# Covering a helix, a strand and a loop on a tail terminator

The surface at stake is a mixed one: the side of a helix, the loop after it, the strand that follows, and a second strand ending in an exposed methionine. It belongs to the tail terminator from Mobiluncus, and the binder covering it is a nanobody. Structures and binding effects here are computed, not measured; they are plausible, but remain predictions.

Target sequence: MGVFPDVVQMMVERISQLPDEPLVVKALPVDWREQLPVVHVTPGGGTQGFLERVTRINVDVYAAYPPAEGSESAEVLAERIHEFLVPGVGFSSCFETMEGFADEVECDPIPTTIPYQIDDVALVSATYHVTTRQQ

Starting nanobody sequence: EVQLAESGGGLVEPGGSLRLSCAASGRTDSILSMGWGRQAPGKQRELVATISSDGKTLYVDSVKGRFTISRDNAKNTVYLQMNSLKPEDTAVYYCNALTYLNPNTFRRSWGQGTQVTVSS

Numbering runs sequentially along each chain, so it is not an antibody scheme. On the target, Gln9 to Gln17 lie on the helix, Leu18 to Pro22 in the loop, Leu23 to Val25 on the first strand, and Glu96 and Thr97 on the second, just before Met98. The starting nanobody reaches Met98 mainly with CDR2, and the helix and first strand with CDR3. Each variant below is compared with the reference, meaning the best design so far.

## CDR2 and the two ends of CDR3

Problem: What happens when serine 52 to asparagine, in CDR2, is combined with leucine 98 to phenylalanine, early in CDR3?

Solution: The variant far outperforms the starting design in silico, and both mutations carry forward. Leu98 only grazes the target's Glu13 and Ser16, whereas Phe98 packs against both. Residue 52 rests on Met98 before and after. The larger aromatic side chain probably covers more of the helix, though the two mutations are not separated.

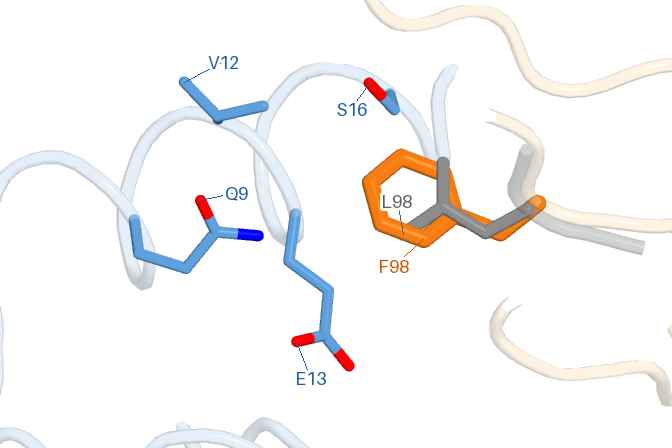
Leucine 98 to phenylalanine beside target residues Gln9, Val12, Glu13 and Ser16, with the old side chain gray, the new one orange and the target blue. Here and below, any dashes link polar atoms that lie close in one sampled model; only those that persist from model to model count as bonds in the text.

Problem: How does the reference respond to leucine 58 to alanine in CDR2 and leucine 101 to phenylalanine in CDR3?

Solution: It is predicted to bind far worse, and the reference stands. Leu58 packs on Glu96, Thr97 and Met98, while Leu101 makes only slight contact with Leu23. The variant's pose is too uncertain to show what replaces these contacts. Alanine's small side chain may leave the Met98 side poorly covered, but Phe101 could share the blame.

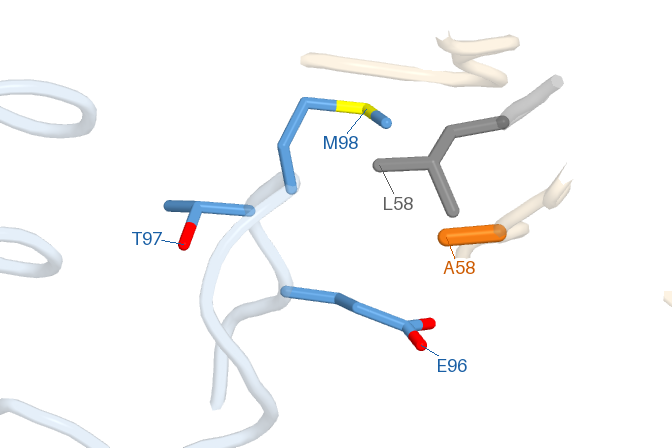
Leucine 58 to alanine near target residues Glu96, Thr97 and Met98.

Problem: Can phenylalanine 98 to tyrosine and arginine 108 to histidine, both in CDR3, serve against the helix?

Solution: Far worse predicted binding is the result, so neither mutation is kept. In the reference, Phe98 packs on Glu13 and Ser16, and the Arg108 side chain hydrogen-bonds to the backbone of Ser16. No reliable pose exists for the variant. Histidine is shorter than arginine and may not reach as well, an inference the contacts cannot test.

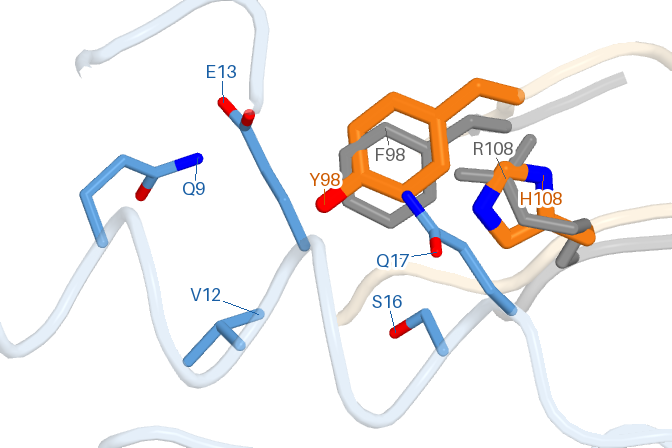
Phenylalanine 98 to tyrosine and arginine 108 to histidine near target residues Gln9, Val12, Glu13, Ser16 and Gln17.

Problem: Does positive charge alone suffice when arginine 107 to lysine and arginine 108 to lysine are made together?

Solution: This variant underperforms the reference in silico, by a plain margin rather than a large one, and is set aside. Arg107 has only slight contact with Glu21 and Leu23, and Lys107 has none that lasts. Lys108 still packs on Ser16 and adds Glu21, but the hydrogen bond to Ser16's backbone is gone. Lysine keeps the charge yet offers fewer hydrogen-bonding groups, which may explain the loss.

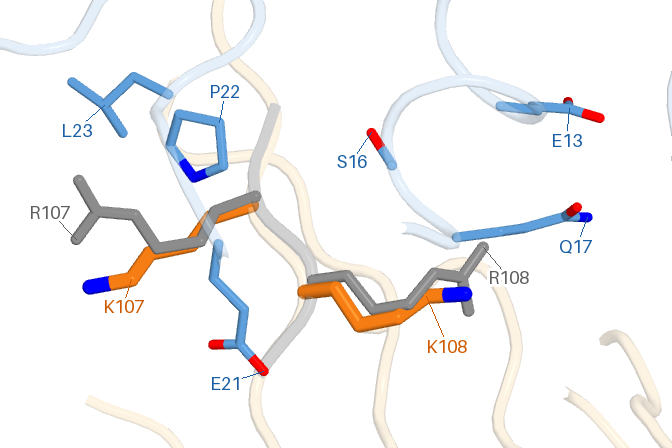
Arginine 107 to lysine and arginine 108 to lysine near target residues Glu13, Ser16, Gln17, Glu21, Pro22 and Leu23.

## CDR1 and the middle of CDR3

Problem: What do serine 33 to threonine, in CDR1, and tyrosine 100 to glutamine, in CDR3, do at the edge of the interface?

Solution: Together they are predicted to bind far better, and both join the reference. Thr33 gains slight contact with Met98; residue 100 has no steady target contact either way. Elsewhere, Arg107 now hydrogen-bonds through its side chain to the backbone of Glu21 and packs on Leu23. Those gains may contribute, but the contacts do not show how the mutations produce them, or which one matters.

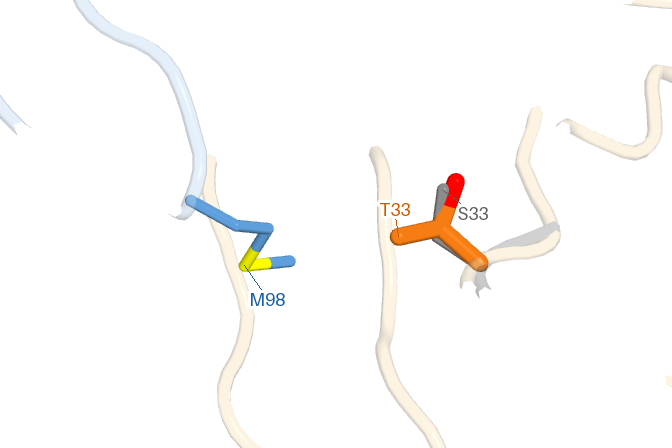
Serine 33 to threonine beside target residue Met98.

Problem: Is the target's first strand open to phenylalanine 106 to arginine with arginine 107 to methionine?

Solution: The variant falls far below the reference in predicted binding and is dropped. Phe106 packs on Gln9, Val12 and Lys26 and shares a backbone hydrogen bond with Val24; Arg107 holds Glu21's backbone. The new pose is not dependable. A likely difficulty is charge, since Arg106 would sit near the target's positive Lys26.

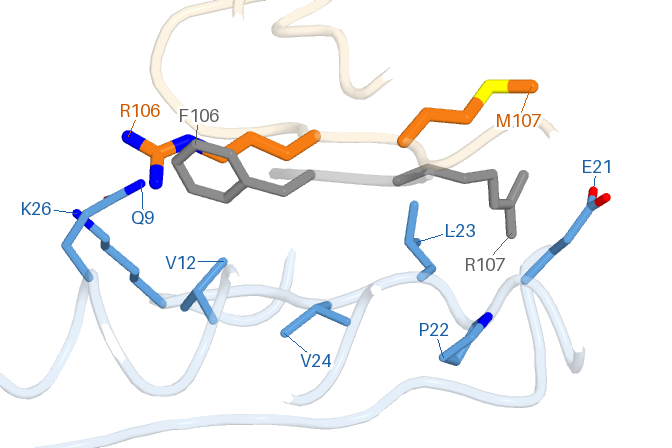
Phenylalanine 106 to arginine and arginine 107 to methionine, laid onto the earlier design's pose near target residues Gln9, Val12, Glu21, Pro22, Leu23, Val24 and Lys26.

Problem: How much depends on the exact side chains in leucine 58 to isoleucine and asparagine 104 to serine?

Solution: Predicted binding is essentially unchanged, and the reference is retained. Ile58 keeps the packing on Glu96, Thr97 and Met98. Ser104 keeps its paired backbone hydrogen bonds with Lys26 and its packing there, losing only the contact with Ala27. Isoleucine is about as large and nonpolar as leucine, which fits the flat result.

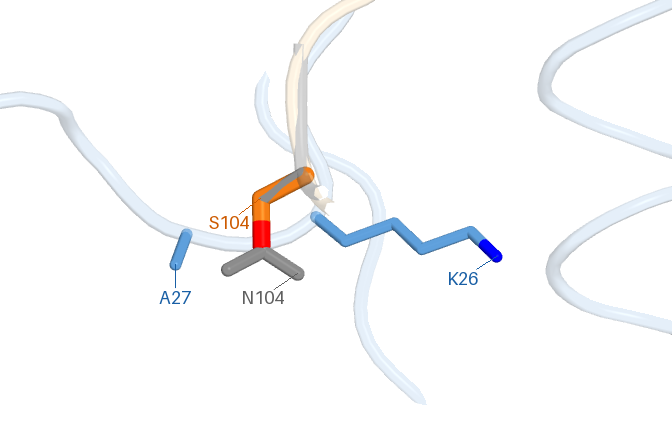
Asparagine 104 to serine near target residues Lys26 and Ala27.

Problem: What follows from asparagine 52 to serine in CDR2 and phenylalanine 106 to serine in CDR3?

Solution: In silico, the pair underperforms by a wide margin and is not adopted. Ser52 still packs on Met98. Ser106 keeps the backbone hydrogen bond with Val24 but gives up the packing on Gln9, Val12 and Lys26, and Arg107 loses its hydrogen bond to Glu21. A small, polar serine probably cannot fill the space of an aromatic ring.

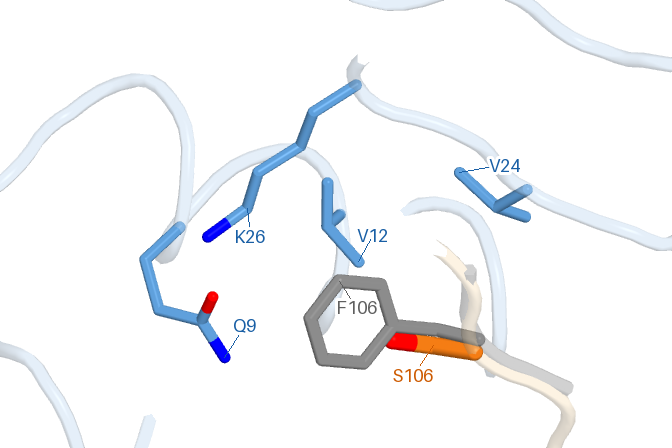
Phenylalanine 106 to serine near target residues Gln9, Val12, Val24 and Lys26.

## The helix-facing side of CDR3 and its neighbors

Problem: Can phenylalanine 98 to isoleucine and arginine 107 to tyrosine take over between the helix and the loop?

Solution: They are predicted to bind far worse, leaving the reference in place. There, Phe98 packs on Val12, Glu13 and Ser16, while Arg107 contacts Glu21's backbone and Leu23. The variant has no trustworthy pose. Isoleucine is nonpolar but lacks a broad ring, and tyrosine lacks arginine's charge; either change could matter.

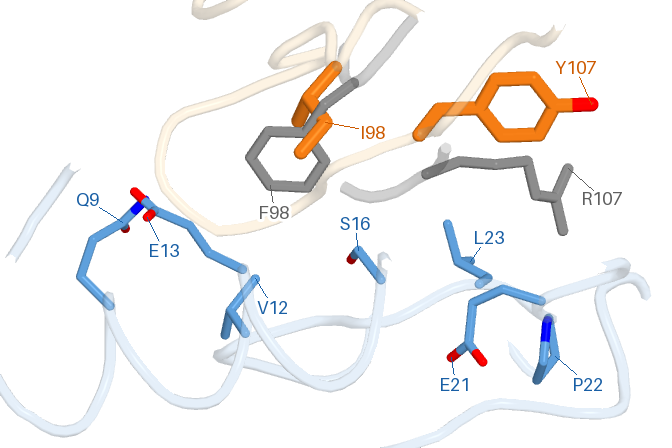
Phenylalanine 98 to isoleucine and arginine 107 to tyrosine near target residues Gln9, Val12, Glu13, Ser16, Glu21, Pro22 and Leu23.

Problem: Would more aromatic surface help, through isoleucine 51 to phenylalanine in CDR2 and arginine 108 to tyrosine in CDR3?

Solution: Much weaker binding is predicted, and the variant is discarded. Ile51 only brushes Met98, but Arg108 hydrogen-bonds to both the backbone and side chain of Ser16 and packs on Gln17. Tyrosine has fewer hydrogen-bonding groups than arginine, a possible cause, although the pose is too uncertain to confirm it.

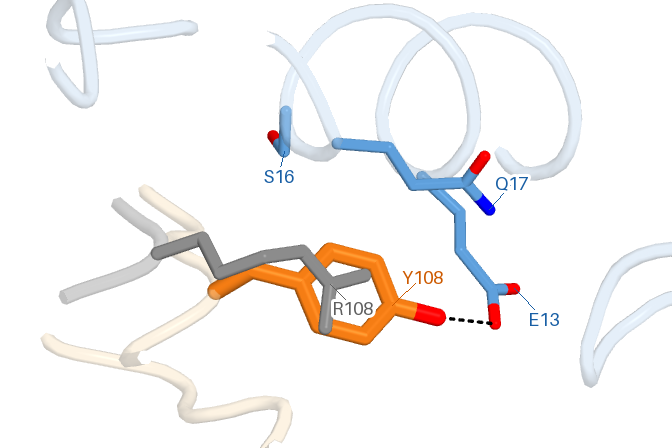
Arginine 108 to tyrosine near target residues Glu13, Ser16 and Gln17.

Problem: How do leucine 58 to phenylalanine and arginine 108 to lysine fare as a pair?

Solution: The reference outperforms them by a large margin in silico. Leu58 covers Glu96, Thr97 and Met98, and Arg108 anchors to Ser16. With no confident placement for either new side chain, the contacts cannot say which fails. Phenylalanine may simply be too bulky for the place leucine fills.

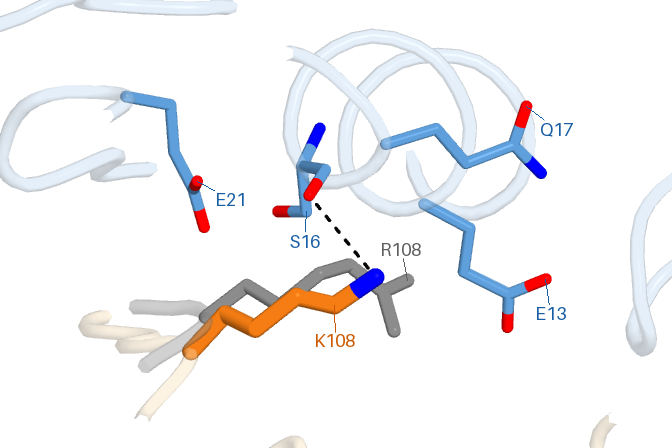
Arginine 108 to lysine near target residues Glu13, Ser16, Gln17 and Glu21.

Problem: What if phenylalanine 98 to tyrosine is joined by arginine 108 to lysine?

Solution: Predicted binding drops far below the reference, which therefore remains. Tyr98 touches Ser16 but no longer Val12 or Glu13. Lys108 keeps the hydrogen bond to Ser16's backbone and meets Glu21, yet loses the bond to Ser16's side chain and the packing on Gln17. Arg107 also lets go of Glu21 and Leu23, and Phe106 of Gln9, while Thr33 gains packing on Met98. Tyrosine's added hydroxyl may suit the nonpolar contact with Val12 poorly.

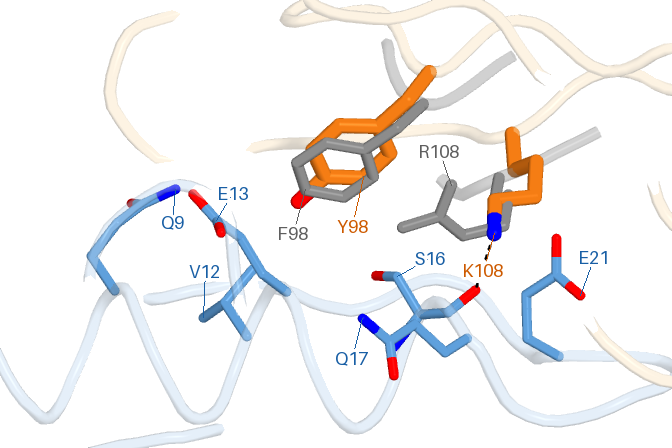
Phenylalanine 98 to tyrosine and arginine 108 to lysine near target residues Gln9, Val12, Glu13, Ser16, Gln17 and Glu21.

Problem: Where do threonine 50 to phenylalanine, in CDR2, and arginine 107 to alanine, in CDR3, leave the interface?

Solution: Far behind the reference in predicted binding, so both are rejected. Phe50 packs on Gln17 instead of Met98, and Ala107 has no steady target contact. Phe98 also loses Val12, Arg108 its bond to Ser16's side chain, and Trp110 its backbone hydrogen bond to Glu21. Alanine is too short and uncharged to replace arginine, a plausible part of the decline.

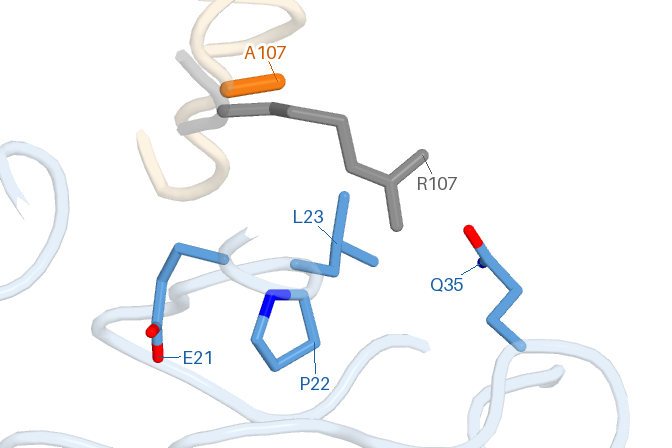
Arginine 107 to alanine near target residues Glu21, Pro22, Leu23 and Gln35.

Problem: Can the strand accommodate threonine 105 to tryptophan beside arginine 107 to tyrosine?

Solution: The model predicts far worse binding, and the reference is unchanged. Thr105 packs on Leu23 and Val25. Trp105 keeps Val25, adds Pro29 and hydrogen-bonds to Ala27's backbone, but leaves Leu23. Tyr107 barely meets Glu21 and Leu23. The lost arginine hydrogen bond may outweigh the new tryptophan contacts.

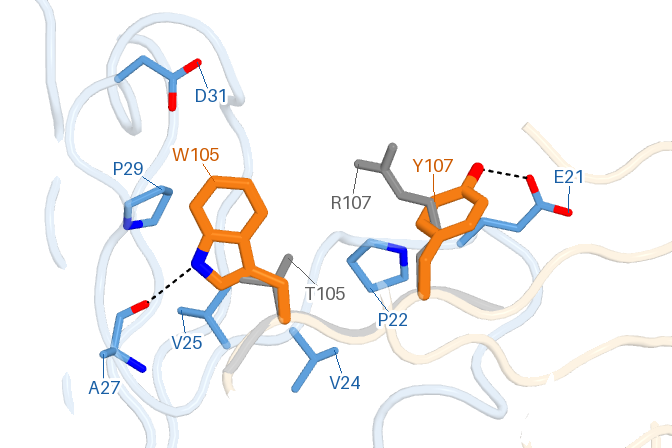
Threonine 105 to tryptophan and arginine 107 to tyrosine near target residues Glu21, Pro22, Val24, Val25, Ala27, Pro29 and Asp31.

Problem: Is a flexible nonpolar side chain enough in phenylalanine 106 to methionine, made with leucine 58 to isoleucine?

Solution: This variant, too, is predicted to bind far worse and goes no further. Ile58 holds all its contacts. Met106 retains only Val12, losing Gln9, Lys26 and the backbone hydrogen bond with Val24. Thr33, Arg108 and Trp110 gain contacts, while Lys56, Phe98 and Arg107 lose some. Methionine lacks an aromatic ring, which may leave this spot less well filled.

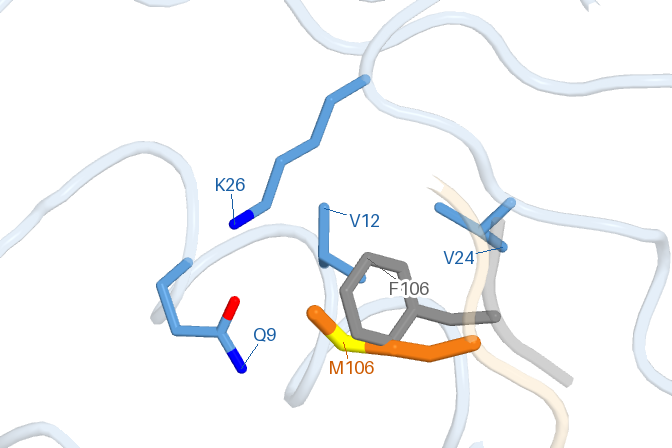
Phenylalanine 106 to methionine near target residues Gln9, Val12, Val24 and Lys26.

Problem: What becomes of the CDR3 contacts with phenylalanine 98 to leucine and phenylalanine 106 to isoleucine?

Solution: The double mutation greatly underperforms the reference in silico and is not kept. Leu98 just grazes Ser16, and Ile106 holds Val12 alone. Lys56 gains a salt bridge with Glu96 but loses its hydrogen bond to Met98's backbone, and Arg107 loses Glu21. Removing both aromatic rings probably costs coverage of the helix.

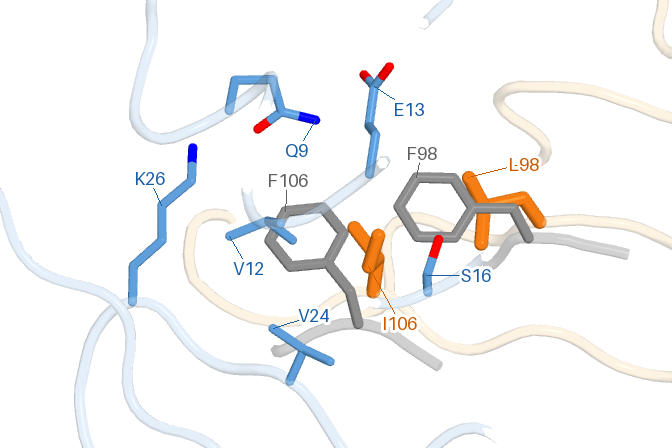
Phenylalanine 98 to leucine and phenylalanine 106 to isoleucine near target residues Gln9, Val12, Glu13, Ser16, Val24 and Lys26.

The best design overall is therefore the starting nanobody with Asn52, Phe98, Thr33 and Gln100, and it is predicted to bind far better than the start.

Final nanobody sequence: EVQLAESGGGLVEPGGSLRLSCAASGRTDSILTMGWGRQAPGKQRELVATINSDGKTLYVDSVKGRFTISRDNAKNTVYLQMNSLKPEDTAVYYCNAFTQLNPNTFRRSWGQGTQVTVSS

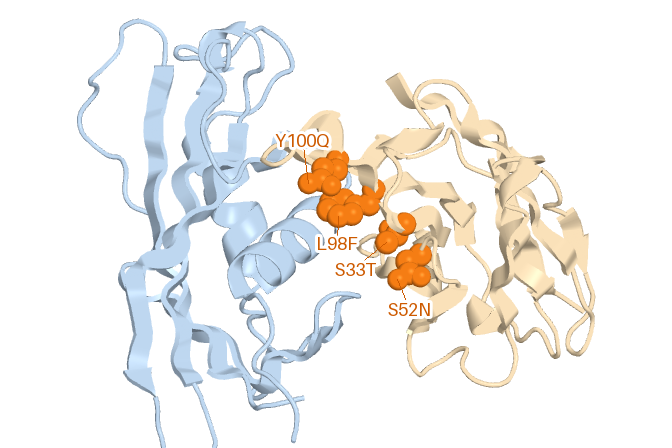
The whole final complex, with the target pale blue, the binder pale orange and the side chains that differ from the start shown as orange spheres.

## What this target wants from a binder

The predictions favor aromatic, nonpolar side chains at binder positions 98 and 106, where phenylalanine covers the helix around Val12. Tyrosine, isoleucine and leucine at 98, and arginine, serine, methionine and isoleucine at 106, all appear in weaker variants, though always with a second mutation.

Arginine is favored at 107 and 108, where it reaches the backbones of Glu21 and Ser16. Lysine keeps the charge but does not match it in any pair tried. Around Met98, a mid-sized nonpolar residue suits position 58: isoleucine passes in one pair, while alanine and phenylalanine appear only in much weaker ones. Threonine at 50 and 105 is best left alone, as the bulkier replacements come with large predicted losses. Position 104 tolerates serine.

The benefits of Asn52, Thr33 and Gln100 are less certain, because each arrives with a partner and the contacts explain little. The mutations to avoid are those that shrink or add polarity to the two phenylalanines, or that replace the paired arginines.